# Design review: an antibody Fv against bacterial topoisomerase II

## The starting design and how it sits

The target is a bacterial topoisomerase II, and the sequence used may cover only one domain of it.

Target sequence: MLERIRFRLAIPAETYLRHYRGDAHAVSVIAEDGRRIQFPATVLRGFVSSEGVYGRFELVFNEQNKLVEILKISE

Starting Fv: VH: EVQLVQSGAEVKKPGASVKVSCKASGYTFTDSVIHWVRQAPGQGLEWIGGIILIIGTAKYRQKFQGRVTMTADTSTSTVYMELSSLRSEDTAVYYCARSEVDGDIDSAKGYFDVWGQGTLVTVSS VL: DVQVTQSPSSLSASVGDRVTITCRSSQSLSGGLILNSLSWYLHKPGKAPQLLIYETSNRASGVPDRFSGSGSGTDFTLTISSLQPEDFATYYCMQEYFFKITFGQGTKVEIK

This is the structural model for those sequences.
């Protein structure tokens, strides 16, 4: 069974480059339902713009808490 | 210096409500989750709920759902916990406590690094 | 709901003794996408609780080296390597998962 969790990001480009550039770094956020989540920063690479990483996102994961996909669902 | 300062002791009758304040200082107020924890005489620590200030959402332990409300006033950097329909079993010292949030990335910690001094609430007829 | 059980409920020890307190969660605290946390607090009568150990094994600022934490999965331990007179207190573990907070019932440490 797949589960979904939604969160917002507002990471300015300078902050992203300072904290999350590279494969070893993790992103931690509070989701909209209050859960604390963590995932590799590399998951965000396809969403990085010249301004940083912004928008509302959805993680899809399985019963073993393994990430299946991530979607940007709005700005 | 990061501090949480609570309002003074309260004496209430059964059926009444109590509203305890927790004023934060020494940090950016919204960079926190403020939790409430109580200790009844002879008992351990019991979590009541918390308010996630960056999104304005409060969550409560199921036991207290419907009797507790947590609110915040950003202009005074103060969180309030209101507990209604008081019973003698609600006699306790009530603490507020902070989980730090990194406001740059909205990342919260899962532990309480700063505590208020406590507020004794006595419910007696 | 997650249950968290501390052992022992109380103990007496002399200054200089090694003291071990255990905390057992009914649900495994494993890493991954959804974060969880186990922490330890000291509480003296008339005082606010004080953070000792966060995220299983990290000492909070200003906490003496004699305090250490360890554990994984369901089993966690707070150790005081050489008990001091100021360590007379009640100790609590706390689990956080999915914004649900559960304290152990506490361990009262009495010093002779």
């Amino acid at each position: 069974m797949l589960e979904r969790i939604r969160f917002r990001l507002a990471i300015p480009a300078e902050t992203y480059l300072r904290h999350y550039r590279g494969d070893a770094h993790a992103v931690s956020v509070i989701a909209e339902d209050g859960r604390r989540i963590q995932f590799p920063a590399t998951v965000l690479r396809g969403f990085v713009s010249s301004e940083g990483v912004y928008g509302r996102f959805e993680l899809v994961f399985n019963e073993q808490n393994k990430l299946v996909e991530i979607l940007k669902i709005s700005e | 210096e990061v501090q949480l300062v609570q309002s003074g002791a309260e004496v209430k009758k059964p059926g009444a409500s109590v509203k305890v304040s927790c004023k934060a200082s020494g940090y950016t107020f919204t960079d926190s989750v403020i939790h409430w924890v109580r200790q009844a005489p002879g008992q351990g620590l019991e979590w009541i709920g918390g308010i996630i200030l960056i999104i304005g959402t409060a969550k409560y332990r199921q036991k207290f759902q419907g009797r507790v409300t947590m609110t915040a006033d950003t202009s005074t950097s103060t969180v309030y916990m209101e507990l209604s329909s008081l019973r003698s079993e609600d006699t306790a010292v009530y603490y507020c406590a902070r989980s730090e949030v990194d406001g740059d990335i909205d990342s919260a910690k899962g532990y309480f690094d700063v505590w208020g001094q406590g507020t004794l609430v006595t419910v007696s007829s | 709901d997650v249950q968290v059980t501390q052992s022992p409920s109380s103990l007496s020890a002399s200054v200089g003794d090694r003291v071990t307190i255990t905390c057992r969660s009914s649900q495994s605290l494993s890493g991954g996408l959804i974060l969880n946390s186990l922490s330890w607090y000291l509480h003296k009568p008339g005082k606010a609780p004080q953070l000792l150990i966060y995220e299983t094994s990290n000492r909070a600022s200003g906490v003496p080296d004699r305090f250490s934490g360890s554990g994984s999965g369901t089993d966690f331990t707070l150790t005081i390597s050489s008990l001091q007179p100021e360590d007379f207190a009640t100790y609590y573990c706390m689990q956080e998962y999915f914004f649900k907070i559960t304290f152990g019932q506490g361990t009262k440490v009495e010093i002779k």

All structures and outcomes here come from comparing computed predictions, not from measurement. Numbering runs sequentially along each chain and follows no antibody scheme. Binder residues are marked VH or VL.

The Fv sits across the target segment from S28 to Q38, two strands joined by a short loop at E32 and D33. In CDR-L1, VL L33 and L35 form backbone hydrogen bonds with target Q38 and R36, while VL L33 and I34 rest against target F61. In CDR-L3, VL E96 forms a salt bridge with target R36.

In CDR-H3, VH D106 pairs backbones with target I30, VH A108 lies against target I30 and R36, and VH I105 reaches the helical target residue Y20. CDR-H2 meets target I30 through VH I52.

Each candidate is a single swap in the template, meaning the best-ranked design at that point.

## CDR-H3 beside target R36

The first candidate is VH G110N, replacing a glycine that only grazes target R36. The swap is predicted to weaken affinity for the target, and the starting design remains the template.

The variant cannot be placed on the target with confidence, so its contacts offer no explanation. Glycine may leave room near target R36, or allow a loop shape that other residues adopt less easily.

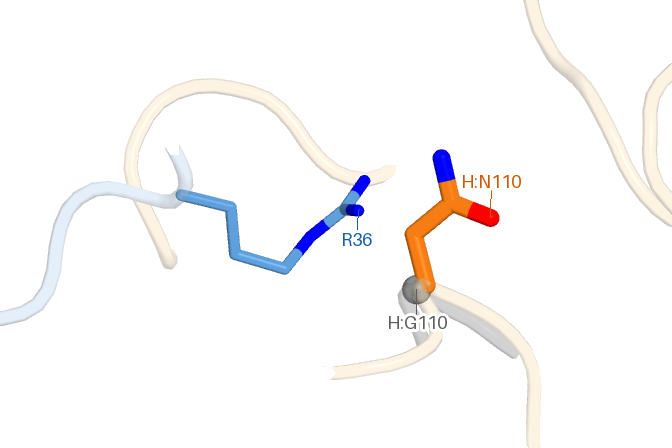
VH G110N laid onto the earlier design's pose beside target R36, with the old side chain in gray, the new one in orange and the target in blue. Each close-up shows one of several predicted models, with close polar atoms joined by dashes; the text follows the consensus of the predictions, so the two can differ.

## CDR-H2 and CDR-H3 around target I30

VH I55Y replaces a CDR-H2 isoleucine that makes only glancing contact with target E32. The predicted binding outlook is strongly positive, and this candidate becomes the template.

The tyrosine hydrogen-bonds to the backbone of target R8 and I30 and lies against target R8, I30, A31 and E32. Elsewhere, VH K59 meets target D33, VH V101 meets target I30, and the backbone of VH I105 bonds to target Y20, while VH S107 loses its contact with target S28. Tyrosine probably suits this site because its ring covers the surface while holding a hydroxyl, able both to donate and to accept a hydrogen bond, within reach of two strands.

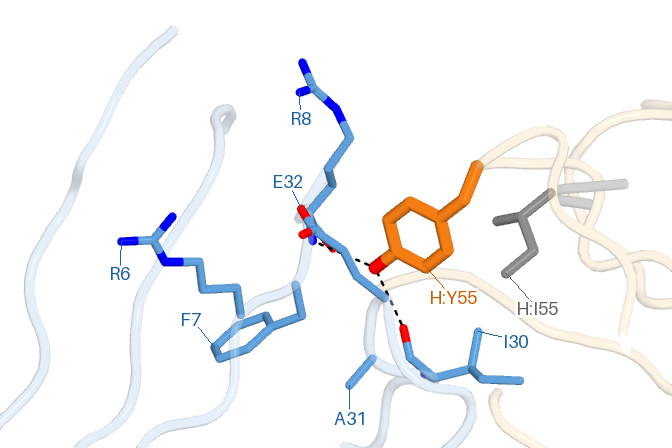
VH I55Y with target R6 to R8 and I30 to E32.

VH Y55P puts proline in place of that tyrosine, which bridges target R8 and I30. The calculation suggests much poorer binding, so the template keeps tyrosine.

No reliable placement emerges for this variant. Proline has neither the reach nor the hydroxyl of tyrosine, and its constrained backbone may also distort CDR-H2.

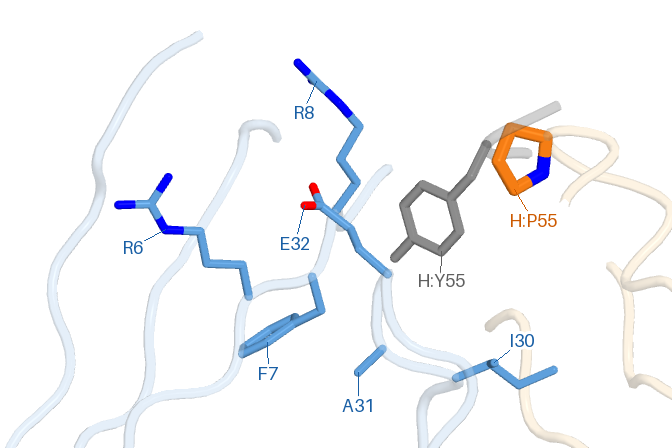
VH Y55P with target R6 to R8 and I30 to E32.

VH Y55M exchanges the same ring, seated against target R8 and I30 to E32, for a flexible hydrophobic chain. The binder is expected to bind far worse, and the swap is not kept.

Methionine still touches target I30, A31 and E32, but it loses target R8 and the hydrogen bonds. Contacts from VH V101 to target I30 and from VL F99 to target G34 also disappear. Covering part of the same surface appears to be a poor substitute for bridging the strands.

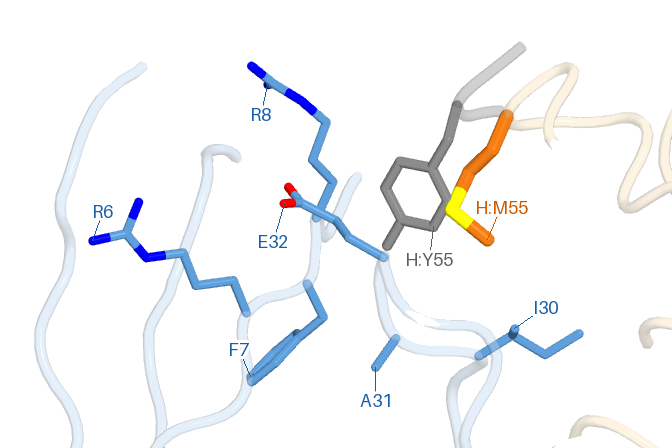
VH Y55M with target R6 to R8 and I30 to E32.

VH G110K returns to the CDR-H3 glycine at the edge of target R36. The model suggests that affinity ends up lower than before, so glycine stays.

Lysine does lean on target R36, but the backbone of VH A108 loses its hydrogen bond to that residue. VH I52 also comes away from target I30, and VH I105 no longer rests against target Y20. A positive charge beside arginine may add to the cost, but neutral asparagine also ranks below glycine, which points to crowding or loop shape as the shared cause.

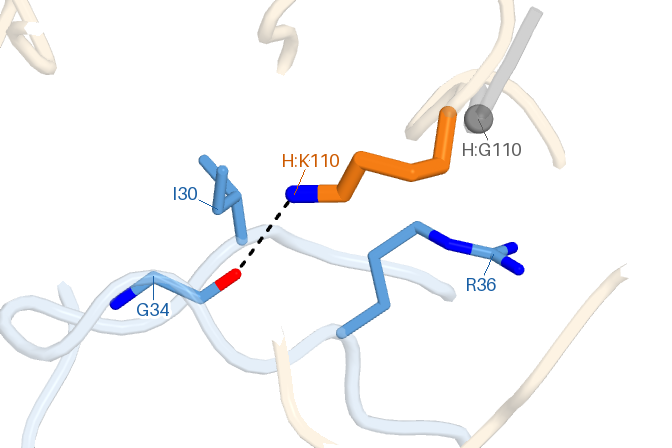
VH G110K with target I30, G34 and R36.

VH Y55K places a long, positively charged side chain where tyrosine bonds to the target backbone and lies beside target E32. This swap is computed to weaken affinity, and the template is unchanged.

The pose shifts, leaving lysine against target I30 alone. VH D106 and S107 gain hydrogen bonds to the backbone of target I30 and S28, and VL L33 reaches target F39. However, the contacts that VH K59, V101 and I105 gained alongside tyrosine are lost. No salt bridge to target E32 appears. The new backbone bonds may offset part of the loss.

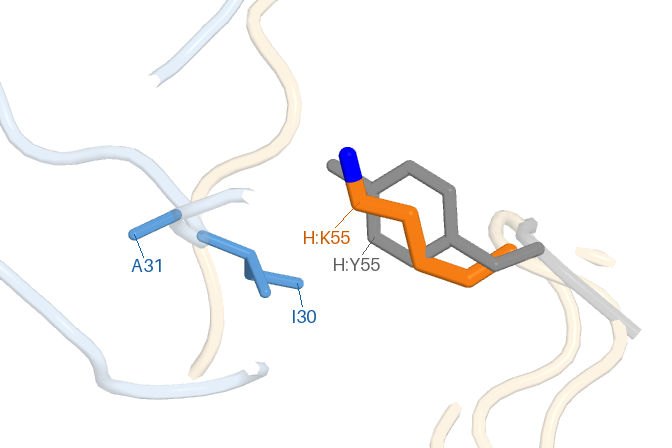
VH Y55K with target I30 and A31, the old binder laid onto the new pose.

VH Y55H substitutes a smaller polar ring for the tyrosine spanning target R8 and I30. The modelled outlook for binding is strongly negative, and the swap is dropped.

Histidine hydrogen-bonds to the backbone of target I30 and A31 and touches target E32, but it misses target R8. VH V101 also leaves target I30. An aromatic ring that can hydrogen-bond thus seems insufficient unless it is long enough to reach the neighbouring strand.

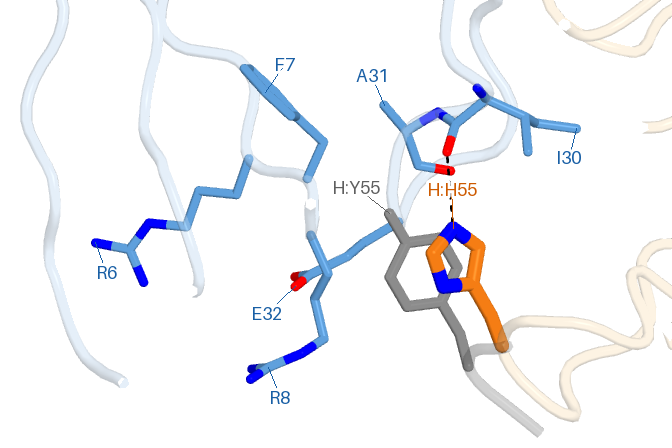
VH Y55H with target R6 to R8 and I30 to E32.

VH I105M alters a CDR-H3 residue that rests against target H19 and Y20 and bonds to the latter through its backbone. The comparison predicts essentially unchanged binding, so the template keeps isoleucine.

Methionine lies against target R8 instead. VH D104 pairs backbones with target A10, and VH D104 and D106 both meet target I11, while VL I34 loses target R35. The loop appears to trade helix contacts for strand contacts of similar worth.

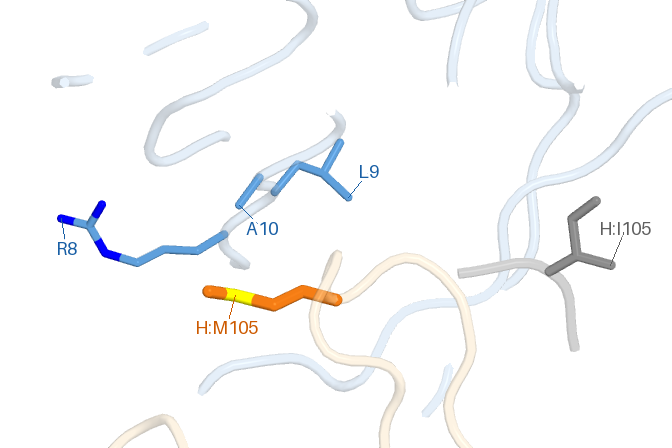
VH I105M with target R8, L9 and A10, the old binder laid onto the new pose.

VH Y55L puts a branched aliphatic side chain in place of the tyrosine that covers target R8 and I30 to E32. This candidate is predicted to bind much worse, and tyrosine is retained.

Leucine keeps only the contact with target E32, and the accompanying gains at VH K59, V101 and I105 vanish. As with isoleucine and methionine, hydrophobic bulk alone seems unable to satisfy a site that offers polar backbone groups.

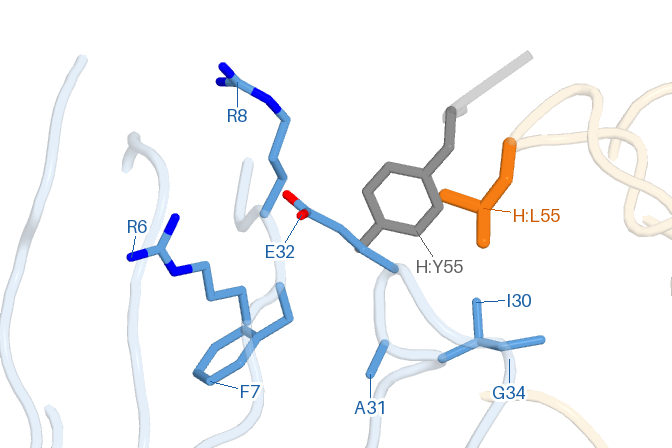
VH Y55L with target R6 to R8, I30 to E32 and G34.

## CDR-L3 and CDR-H2 at the turn between the strands

VL F98N replaces a CDR-L3 phenylalanine that rests against target R35. The model puts affinity higher than before, and this candidate, which also carries VH Y55, becomes the template.

Asparagine keeps the contact with target R35, while VH V101 loses target I30 and VL I34 loses target R35. These contacts do not explain the gain. A small polar amide may simply suit the charged surroundings of target D33 and R35 better than a large hydrophobic ring does.

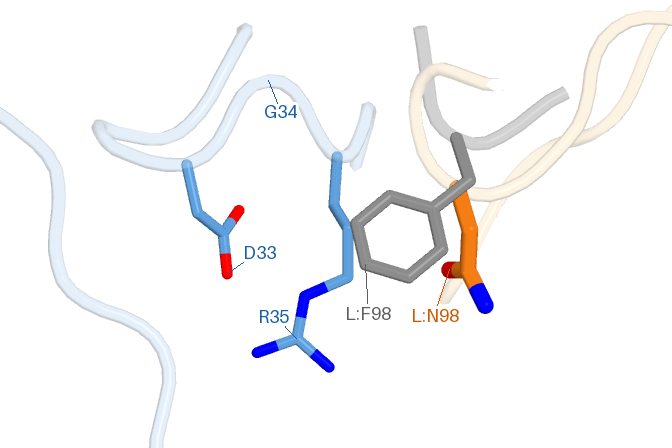
VL F98N with target D33, G34 and R35.

VH I52F enlarges a CDR-H2 residue that touches target I30 and G34. The swap is expected to weaken affinity and is not carried forward.

Phenylalanine touches the same residues, so the contacts give no clear reason. Its rigid ring may fit less comfortably against the turn, adding bulk without finding a new partner.

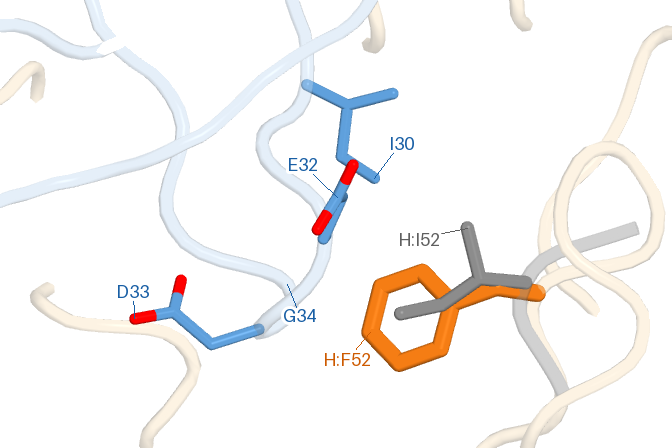
VH I52F with target I30, E32, D33 and G34.

## CDR-H3 along the strand edges and the helix

VH D106R reverses the charge of an aspartate that, in the current template, only brushes target S28, V29 and I30. The predicted binding outlook is positive, and the swap joins the template.

Arginine hydrogen-bonds to the backbone of target R8, and its own backbone pairs with target I30, as the aspartate's does in the starting design. VH T57 gains a bond to the backbone of target E32 and VH D104 meets target T15, while VH I54 leaves target I30. Since no salt bridge appears, the benefit probably comes from a long hydrogen-bond donor making another link between the strands.

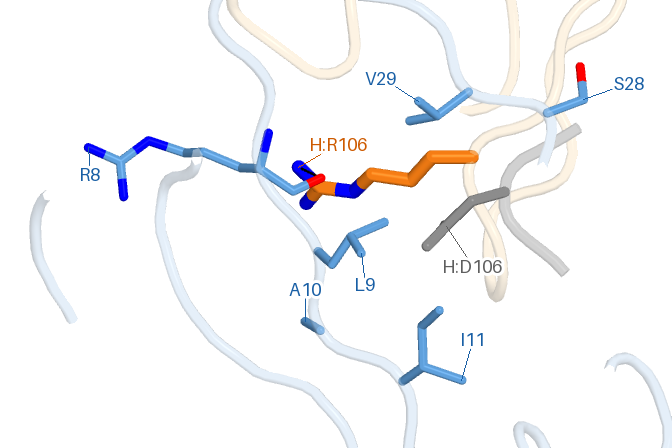
VH D106R with target R8 to I11, S28 and V29.

VH S107D adds a negative charge at the next position, where serine sits against target S28. The calculation suggests about the same binding, so serine stays.

Aspartate keeps that contact. VL L33 gains target I37 and L59, while VL I34 loses target F61. The carboxylate finds no evident polar partner, and the changes in CDR-L1 may cancel out.

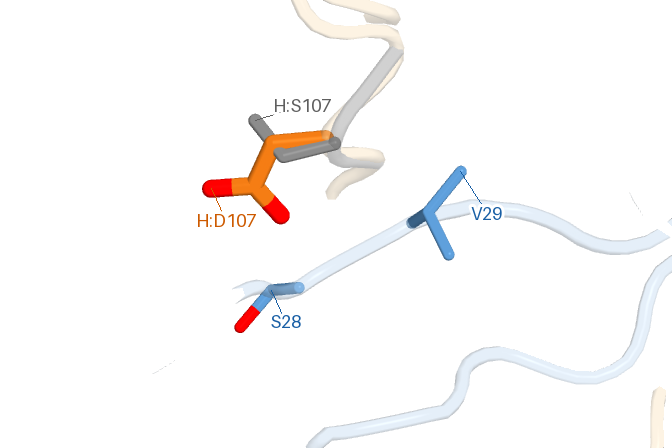
VH S107D with target S28 and V29.

VH D104L puts a hydrophobic side chain where aspartate touches the helical target residue T15. The binder is predicted to bind much as before, and the template stands.

Leucine only skims target A10, I11 and T15. It appears to find no pocket, and the aspartate's contact seems to cost little when loosened.

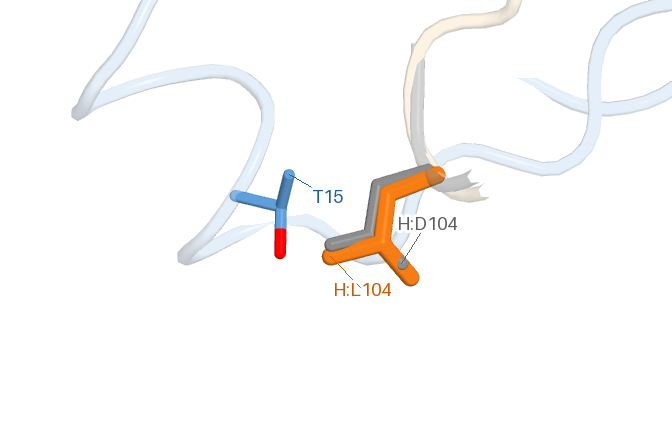
VH D104L with target T15.

VH D104R reverses the charge of that same aspartate beside target T15. The model leaves affinity about where it was, so aspartate is kept.

Like leucine, arginine makes only marginal contact with target A10, I11 and T15. Acidic, hydrophobic and basic residues all rank alike here, which suggests a peripheral position.

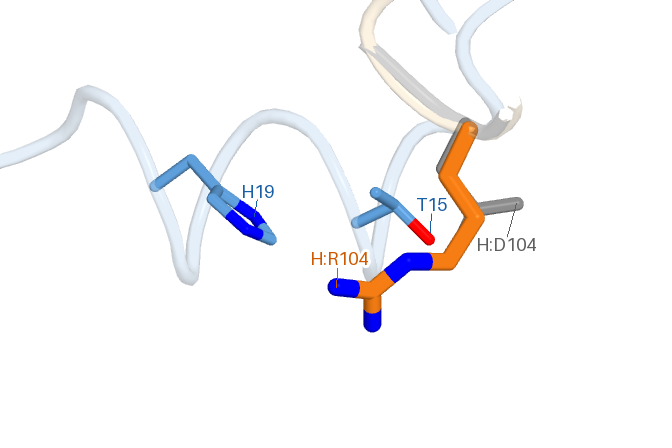
VH D104R with target T15 and H19.

## The interface as a whole

The best-ranked design is VH I55Y + VL F98N + VH D106R. It is predicted to bind far better than the starting design, and its interface is modelled with confidence.

Final Fv: VH: EVQLVQSGAEVKKPGASVKVSCKASGYTFTDSVIHWVRQAPGQGLEWIGGIILIYGTAKYRQKFQGRVTMTADTSTSTVYMELSSLRSEDTAVYYCARSEVDGDIRSAKGYFDVWGQGTLVTVSS VL: DVQVTQSPSSLSASVGDRVTITCRSSQSLSGGLILNSLSWYLHKPGKAPQLLIYETSNRASGVPDRFSGSGSGTDFTLTISSLQPEDFATYYCMQEYNFKITFGQGTKVEIK

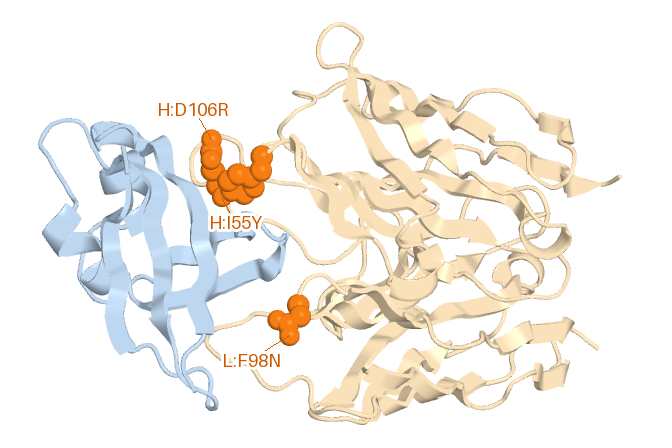
The whole final complex, with the target in pale blue, the binder in pale orange and the side chains from VH I55Y + VL F98N + VH D106R as orange spheres.

The predictions favor a binder that links the target's strands through the backbone of R8 and I30. Tyrosine at VH 55 matters most, apparently by combining a broad ring with a far-reaching hydroxyl. Isoleucine, leucine, methionine, histidine and proline all rank far below it, and lysine plainly below. Arginine at VH 106 engages the same two target residues, and asparagine is preferred to phenylalanine at VL 98, beside target R35.

The rest of the modelled interface rests on backbone pairing by VL L33 and L35, hydrophobic contact with target F61, the salt bridge from VL E96 to target R36, and the small VH A108 against target I30 and R36. These binder positions are untested, so the case for keeping them is structural only. VH 104, 105 and 107 tolerate the swaps tried but gain nothing from them. The predictions favor keeping glycine at VH 110 and isoleucine at VH 52, and avoiding extra bulk at either position.